Designing a minibinder against a Corynebacterium flavodoxin domain protein

The target is a flavodoxin domain-containing protein from Corynebacterium: MSDYIVAFESAYGSTKQYAESLAQRLGVDALNFEQACAELAANPTAAIVVLSFVHGPSHPGAKFITDTDLSGHRVALCTVGMTLDDVVQKKDGAARSLGNKADDVTRFYLPGRLNYSELSTAHRTTMWTIVNMLKAKPLKNDNDKMMINTFDTDVDRVDESRLDAVEEWARGL

The starting binder, our first template: QDEEEEEEEDDILQFAIDFLIYLAFEGGNMSEKEIKRELKKIFRTMLNFKGLSPEIRRELRRRLRELEQ

Predicted starting complex, target first:
């Protein structure tokens, strides 16, 4: 019976990296959401950490939390993304996605990465679409400027030390 | 009024940024066809928001037409 559950949605990328690293720290396996539901049934008081990237209008980690009976569990949500910390501090988008559960869910933001050199031509064209929309924006925030300035370069902001706070939270410290 | 429209535009663009980053870096093994389908969905959803500037609306329509070819 495990004291911890680490659940994530992603086949690749920085979300998987963070989930596996946190799971290793806690001595558990990183689970997909289906596996996590089975583990919740077996461990009715475990602390659960949910990690996901946003999918545009959807936050899969937030959706998992709102759709699942987590009564009796301590719950944290880690959003992985490229939004700068100052912008995240001003706009807590994960809280909006969590709705009325927001006050009961501890939230963390973990910086991810963009590996443009690994993109197909189609994906690169897609990212160019974002950059053109941002350039057309009349008032650009710092995050917009960062995305414009880093287009077509590899940017790795993954910072494993950001998991220290998540681990402390999980352990009750 | 114009400040409210700019805030809504920022929220809409942040949705698109997060989704496109997900497709490019977290979505992994999605086929090109699946990616085009998801892009069409998000661009159509964005076009339903009243707060988009004319510049962004034009760019979204242009990209949606390219995806439909």
């Amino acid at each position: 019976m495990s004291d911890y559950i680490v659940a994530f949605e992603s086949a690749y990328g920085s979300t998987k990296q963070y989930a596996e690293s946190l799971a290793q720290r806690l001595g558990v396996d990183a689970l997909n959401f289906e596996q996590a539901c089975a583990e919740l049934a077996a461990n009715p008081t475990a602390a659960i950490v949910v990690l996901s990237f946003v999918h545009g209008p959807s936050h899969p980690g937030a959706k998992f939390i709102t759709d699942t009976d987590l009564s009796g569990h301590r719950v944290a949500l880690c959003t992985v993304g490229m939004t700068l910390d100052d912008v995240v501090q001003k706009k807590d988008g994960a809280a909006r996605s969590l709705g009325n559960k927001a006050d009961d869910v501890t939230r963390f933001y973990l910086p991810g990465r963009l590996n443009y050199s690994e993109l197909s031509t189609a994906h690169r064209t897609t990212m160019w679409t974002i950059v053109n929309m941002l350039k057309a924006k009349p008032l650009k925030n710092d995050n917009d400027k960062m995305m414009i300035n880093t287009f077509d370069t590899d940017v790795d902001r993954v910072d494993e030390s950001r998991l220290d706070a998540v681990e402390e939270w999980a352990r009750g410290l | 009024q114009d400040e409210e429209e700019e805030e809504e535009e920022d929220d809409i663009l942040q949705f698109a940024i997060d989704f496109l980053i997900y497709l490019a870096f977290e979505g992994g093994n999605m086929s090109e066809k699946e990616i085009k389908r998801e892009l069409k969905k998000i661009f159509r959803t964005m076009l339903n928001f009243k707060g988009l500037s004319p510049e962004i609306r034009r760019e979204l329509r242009r990209r949606l037409r390219e995806l439909e070819q």

Every structure and effect here comes from computer modelling, and none is measured.

Take the mutant Leu13→Asn + Tyr22→Asn, both in the binder's first helix. The template has no reliable placement on the target, so neither residue has known partners. Is predicted binding diminished?

Prediction: Yes, diminished, and the placement stays uncertain. Losing two large hydrophobic side chains may remove useful packing surface, though their effects cannot be separated.

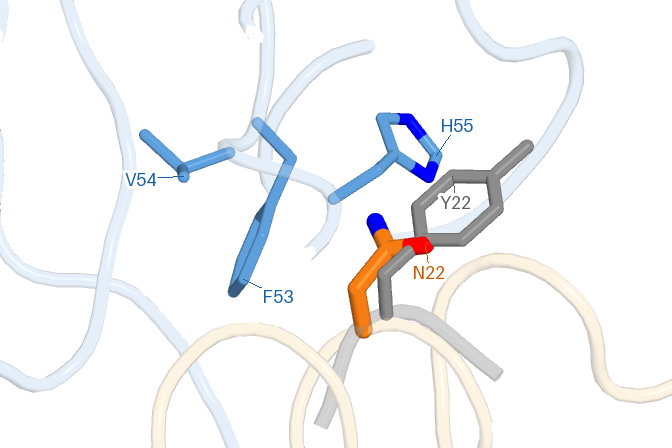
Tyr22→Asn beside target Phe53, Val54 and His55, with the old side chain gray, the new one orange and target residues blue. Dashes in these pictures mark polar contacts in a single prediction; a bond that most other predictions lack is treated as absent in the text.

Asp18, in the same helix, also lacks established partners. Is Asp18→Val a good idea or a bad one?

Prediction: A bad idea; modelled binding drops. Valine's side chain cannot hydrogen bond, which might matter, but there is no trustworthy pose to confirm it.

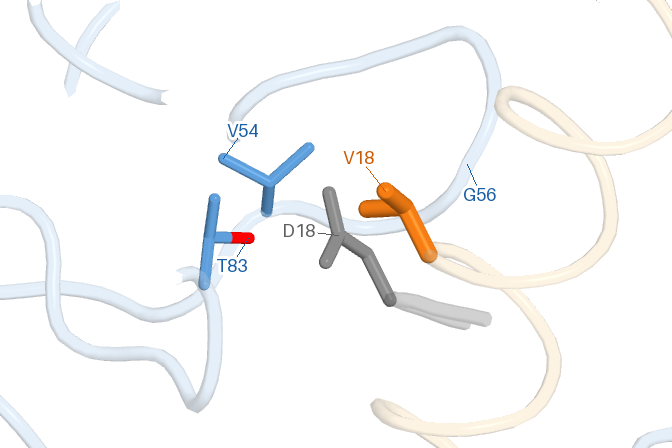
Asp18→Val with target Val54, Gly56 and Thr83.

What would you expect from Glu9→Asp + Glu26→Ser, which shortens unplaced side chains in the first helix and the following loop?

Prediction: Probably weaker binding. The pose remains unresolved and offers no explanation, so we keep the template.

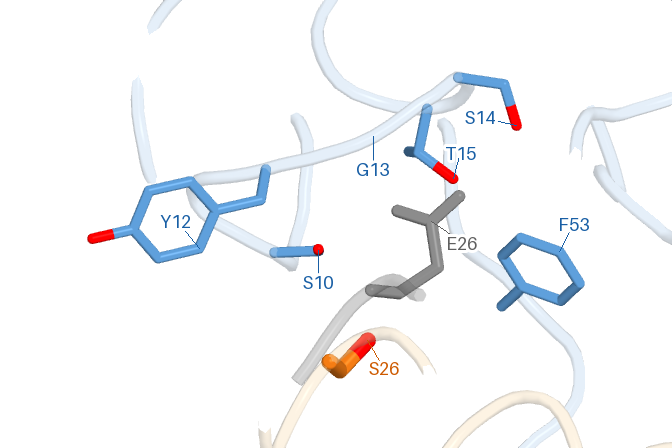
Glu26→Ser with target Ser10, Tyr12, Gly13, Ser14, Thr15 and Phe53.

Glu7→Arg + Leu60→Ile reverses a charge in the first helix and reshapes a side chain in the third, both without known partners. Does predicted binding suffer?

Prediction: No, it is about the same. No definite binding mode emerges, and the template stands.

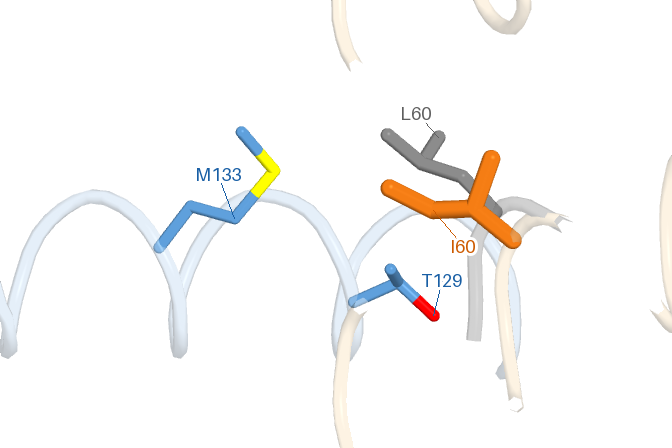
Leu60→Ile near target Thr129 and Met133, with the old binder overlaid on the new pose.

How about Phe15→Gln + Arg63→Leu, again at unplaced positions in the first and third helices: good or bad for binding?

Prediction: Good; computed affinity rises, and a credible pose appears. Gln15 rests on target Gly56 and Pro57, and Leu63 on target Thr129. Leucine may suit that helical surface better than a long, charged arginine, but either change could be responsible. This becomes the template.

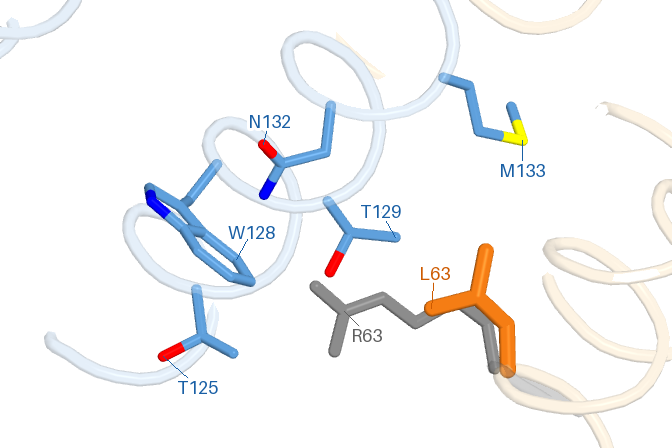
Arg63→Leu with target Thr125, Trp128, Thr129, Asn132 and Met133.

Phe43, in the binder's second helix, makes no consistent contact with the target. What, if anything, should Phe43→Tyr do?

Prediction: Probably strengthen binding greatly. Tyr43 packs against target Thr126 and hydrogen bonds to it. The binder also shifts: its Leu13 moves from target Lys137 to Ile130, its Leu20 moves from target Ile130 to His123 and Met127, and its Ile17 leaves target Leu134. The added hydroxyl plausibly anchors this new arrangement, which we carry forward.

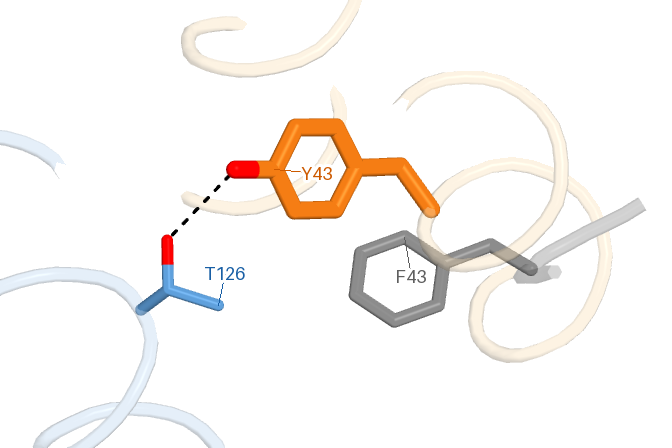
Phe43→Tyr with target Thr126.

Glu7, early in the first helix, now lies against target Lys91. Is predicted binding diminished by Glu7→Thr?

Prediction: No, it is essentially undiminished. Thr7 has no lasting contact, but binder Glu6 forms a salt bridge with that lysine, perhaps compensating. We retain Glu7.

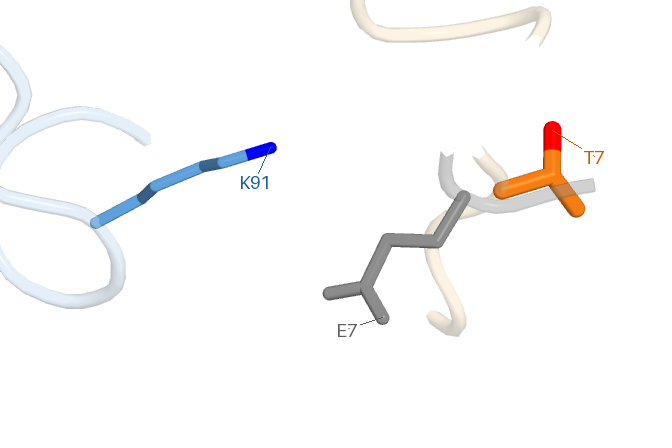
Glu7→Thr with target Lys91.

Ile56, in the third helix, sits against target Trp128, Thr129 and Met133. Is trimming it, Ile56→Val, a good idea?

Prediction: It is; modelled affinity rises. Val56 keeps those partners and adds target Asn132. Binder Leu63 reaches target Ala122, although binder Met30 leaves target His55. The smaller side chain may let the helices settle together more comfortably. Val56 joins the template.

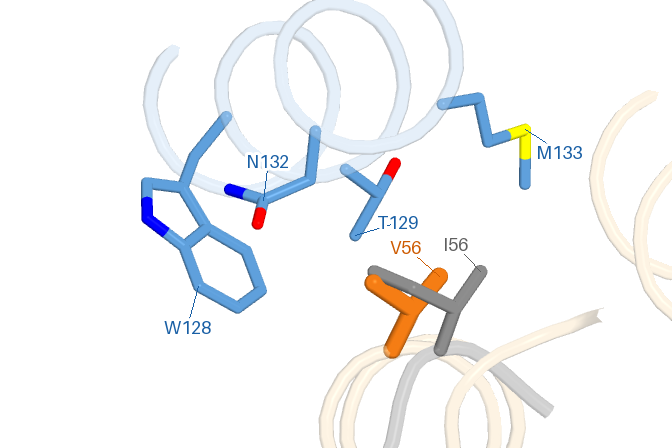
Ile56→Val with target Trp128, Thr129, Asn132 and Met133.

Phe25, at the end of the first helix, touches target Leu114, Asn115, Glu118 and Leu119. What do you expect from Phe25→Asp?

Prediction: Probably stronger binding. Asp25 lies against target Gly13, hydrogen bonds to the backbone and side chain of Ser14, and forms a salt bridge with Arg113. Flavodoxins typically hold their flavin's phosphate in a loop near the N-terminus, so a carboxylate may be a natural fit here. These gains apparently outweigh both the lost ring and binder Gln14's lost hydrogen bonds to target Thr83 and Asn143. We adopt Asp25.

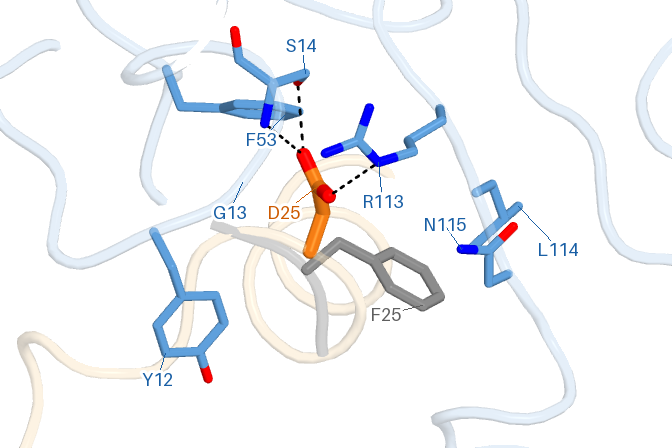
Phe25→Asp with target Tyr12, Gly13, Ser14, Phe53, Arg113, Leu114 and Asn115.

Leu63, in the third helix, now meets target Ala122 and Thr125. Does Leu63→Phe diminish predicted binding?

Prediction: Yes, sharply. Phe63 lies across target Thr125, Thr126 and Thr129, while binder Leu13, Leu52 and Val56 lose their respective contacts with target Ile130, Met133 and Trp128. The ring seems too bulky, disturbing packing well beyond its own position. Leu63 stays.

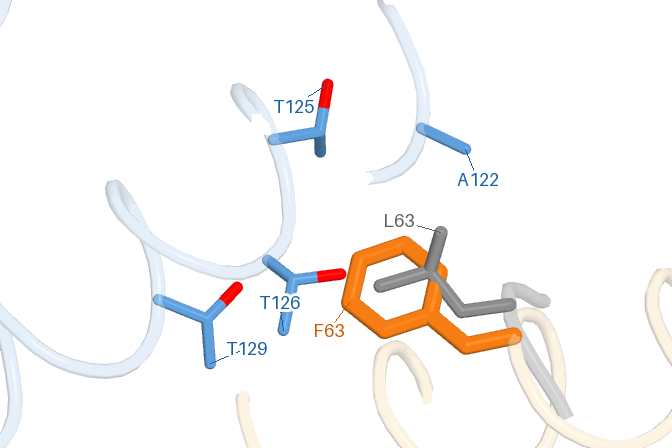
Leu63→Phe with target Ala122, Thr125, Thr126 and Thr129.

In the first helix, Ile21 touches target Met82 and Leu114, and Tyr22 touches target Phe53 and His55. Ile21→Ala + Tyr22→Phe: good idea or bad?

Prediction: Good; computed affinity rises. Both positions keep their partners, Ala21 also meets target Phe53, and binder Gln14 regains its hydrogen bonds to target Thr83 and Asn143. Less bulk may let the helix seat better, though neither change is tested alone. Both enter the template.

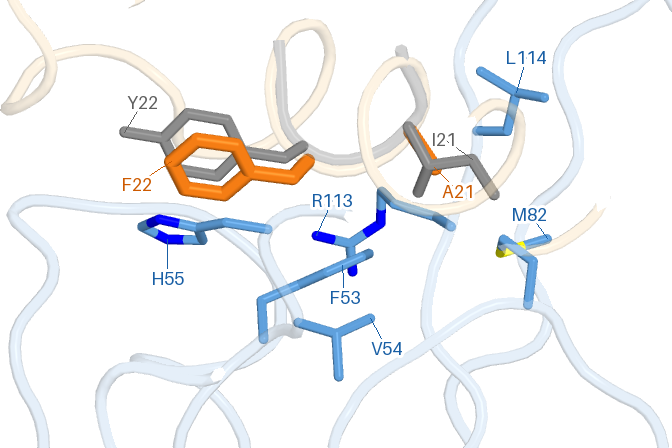
Ile21→Ala + Tyr22→Phe with target Phe53, Val54, His55, Met82, Arg113 and Leu114.

Earlier in that helix, Asp11 forms a salt bridge with target Lys91, while Asp18 touches target Val54 and hydrogen bonds to the Met82 backbone. What would Asp11→Glu + Asp18→Gln do?

Prediction: Probably little to binding. Glu11 preserves the salt bridge, and Gln18 keeps the backbone bond and adds one to target Thr83. Binder Gln14 trades that threonine for target Asp144, which also comes near the like-charged binder Asp10. Gains and losses may cancel, and the template is unchanged.

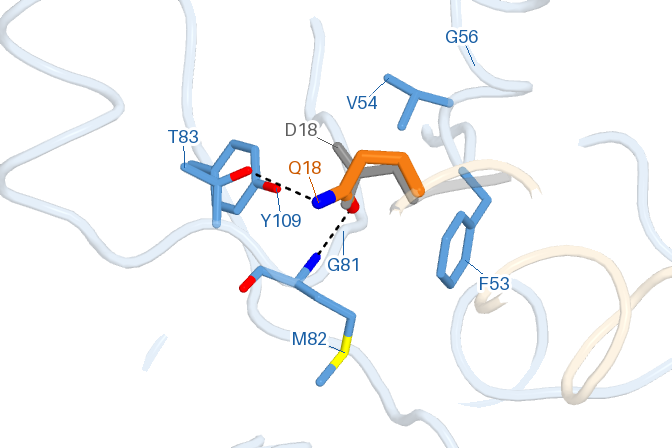
Asp18→Gln with target Phe53, Val54, Gly56, Gly81, Met82, Thr83 and Tyr109.

Gln15, also in the first helix, rests on target Gly56 and Pro57. Is predicted binding diminished by Gln15→Leu?

Prediction: No, it is much the same. Leu15 keeps only the glycine contact, which binder Phe19 now shares. The amide therefore seems dispensable, but leucine offers no clear advantage, so Gln15 remains.

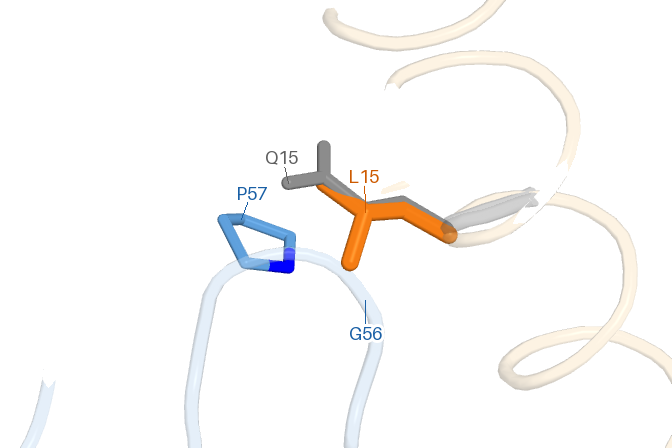
Gln15→Leu with target Gly56 and Pro57.

Phe22 in that helix leans on target Phe53 and His55. Is Phe22→Met good or bad for binding?

Prediction: Neither, really; modelled binding holds steady. Met22 covers the same residues, suggesting that hydrophobic bulk suffices without a ring. Binder Glu26 and Gly28 lose hydrogen bonds to target Ser14 and Tyr12, respectively, at no evident net cost. We keep Phe22.

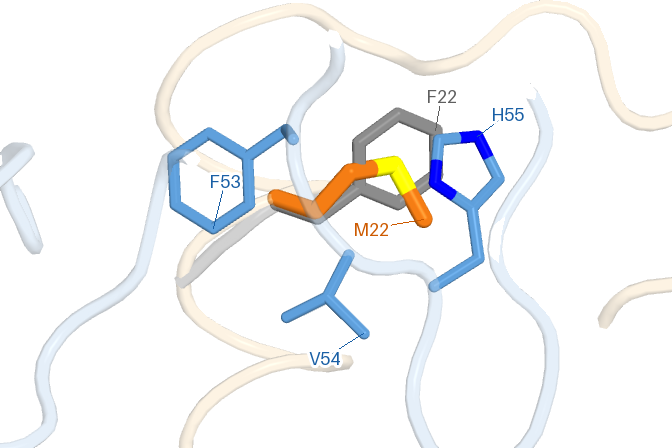
Phe22→Met with target Phe53, Val54 and His55.

Glu55, in the third helix, only grazes target Trp128. What would you expect of Glu55→Asp?

Prediction: Probably no real effect on binding. Asp55 is just as peripheral, so side-chain length seems unimportant here. The template stands.

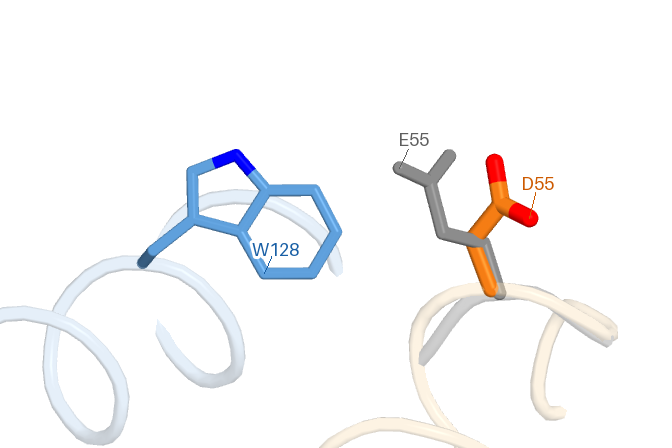
Glu55→Asp with target Trp128.

The best design carries Phe15→Gln + Ile21→Ala + Tyr22→Phe + Phe25→Asp + Phe43→Tyr + Ile56→Val + Arg63→Leu. It has a confidently modelled interface and is predicted to bind far better than the start: QDEEEEEEEDDILQQAIDFLAFLADEGGNMSEKEIKRELKKIYRTMLNFKGLSPEVRRELRRLLRELEQ

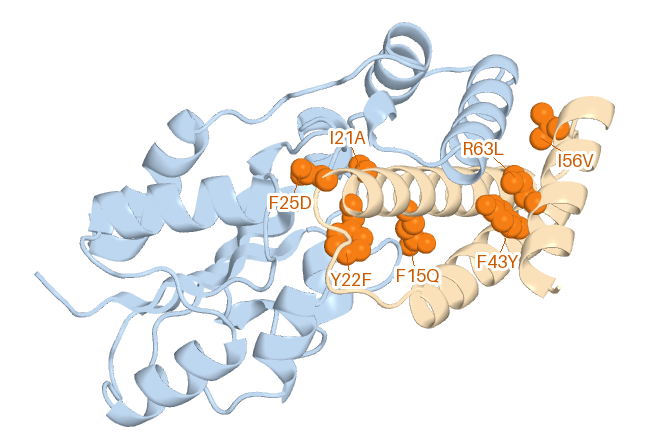
The final complex, with the target pale blue, the binder pale orange and side chains that differ from the start as orange spheres.

So what does this target want? Along its helix from Ala122 to Met133, the predictions favor hydrophobic packing from binder Leu13, Ile17, Leu20, Met46, Val56, Leu60 and Leu63, with Tyr43 offering a hydrogen bond to target Thr126. Moderate size is preferred: valine over isoleucine at binder position 56, and leucine well over phenylalanine at 63.

At the target's Tyr12 to Thr15 segment and Arg113, they favor acidic hydrogen-bond acceptors, supplied by binder Asp25 and Glu26. Around target Phe53, His55 and Met82, the favored binder combination is a small Ala21 beside phenylalanine or methionine at 22, with aspartate or perhaps glutamine at 18 to meet the target backbone. Binder Asp10 and Asp11 pair with target Lys137 and Lys91, while binder positions 7, 15 and 55 tolerate the alternatives tried.

The predictions chiefly warn against an aromatic ring at binder position 25 or 63, or dropping the hydroxyl at 43. More tentatively, since these mutants lack a reliable pose, they disfavor valine at 18, paired asparagines at 13 and 22, and shortening Glu9 and Glu26 together.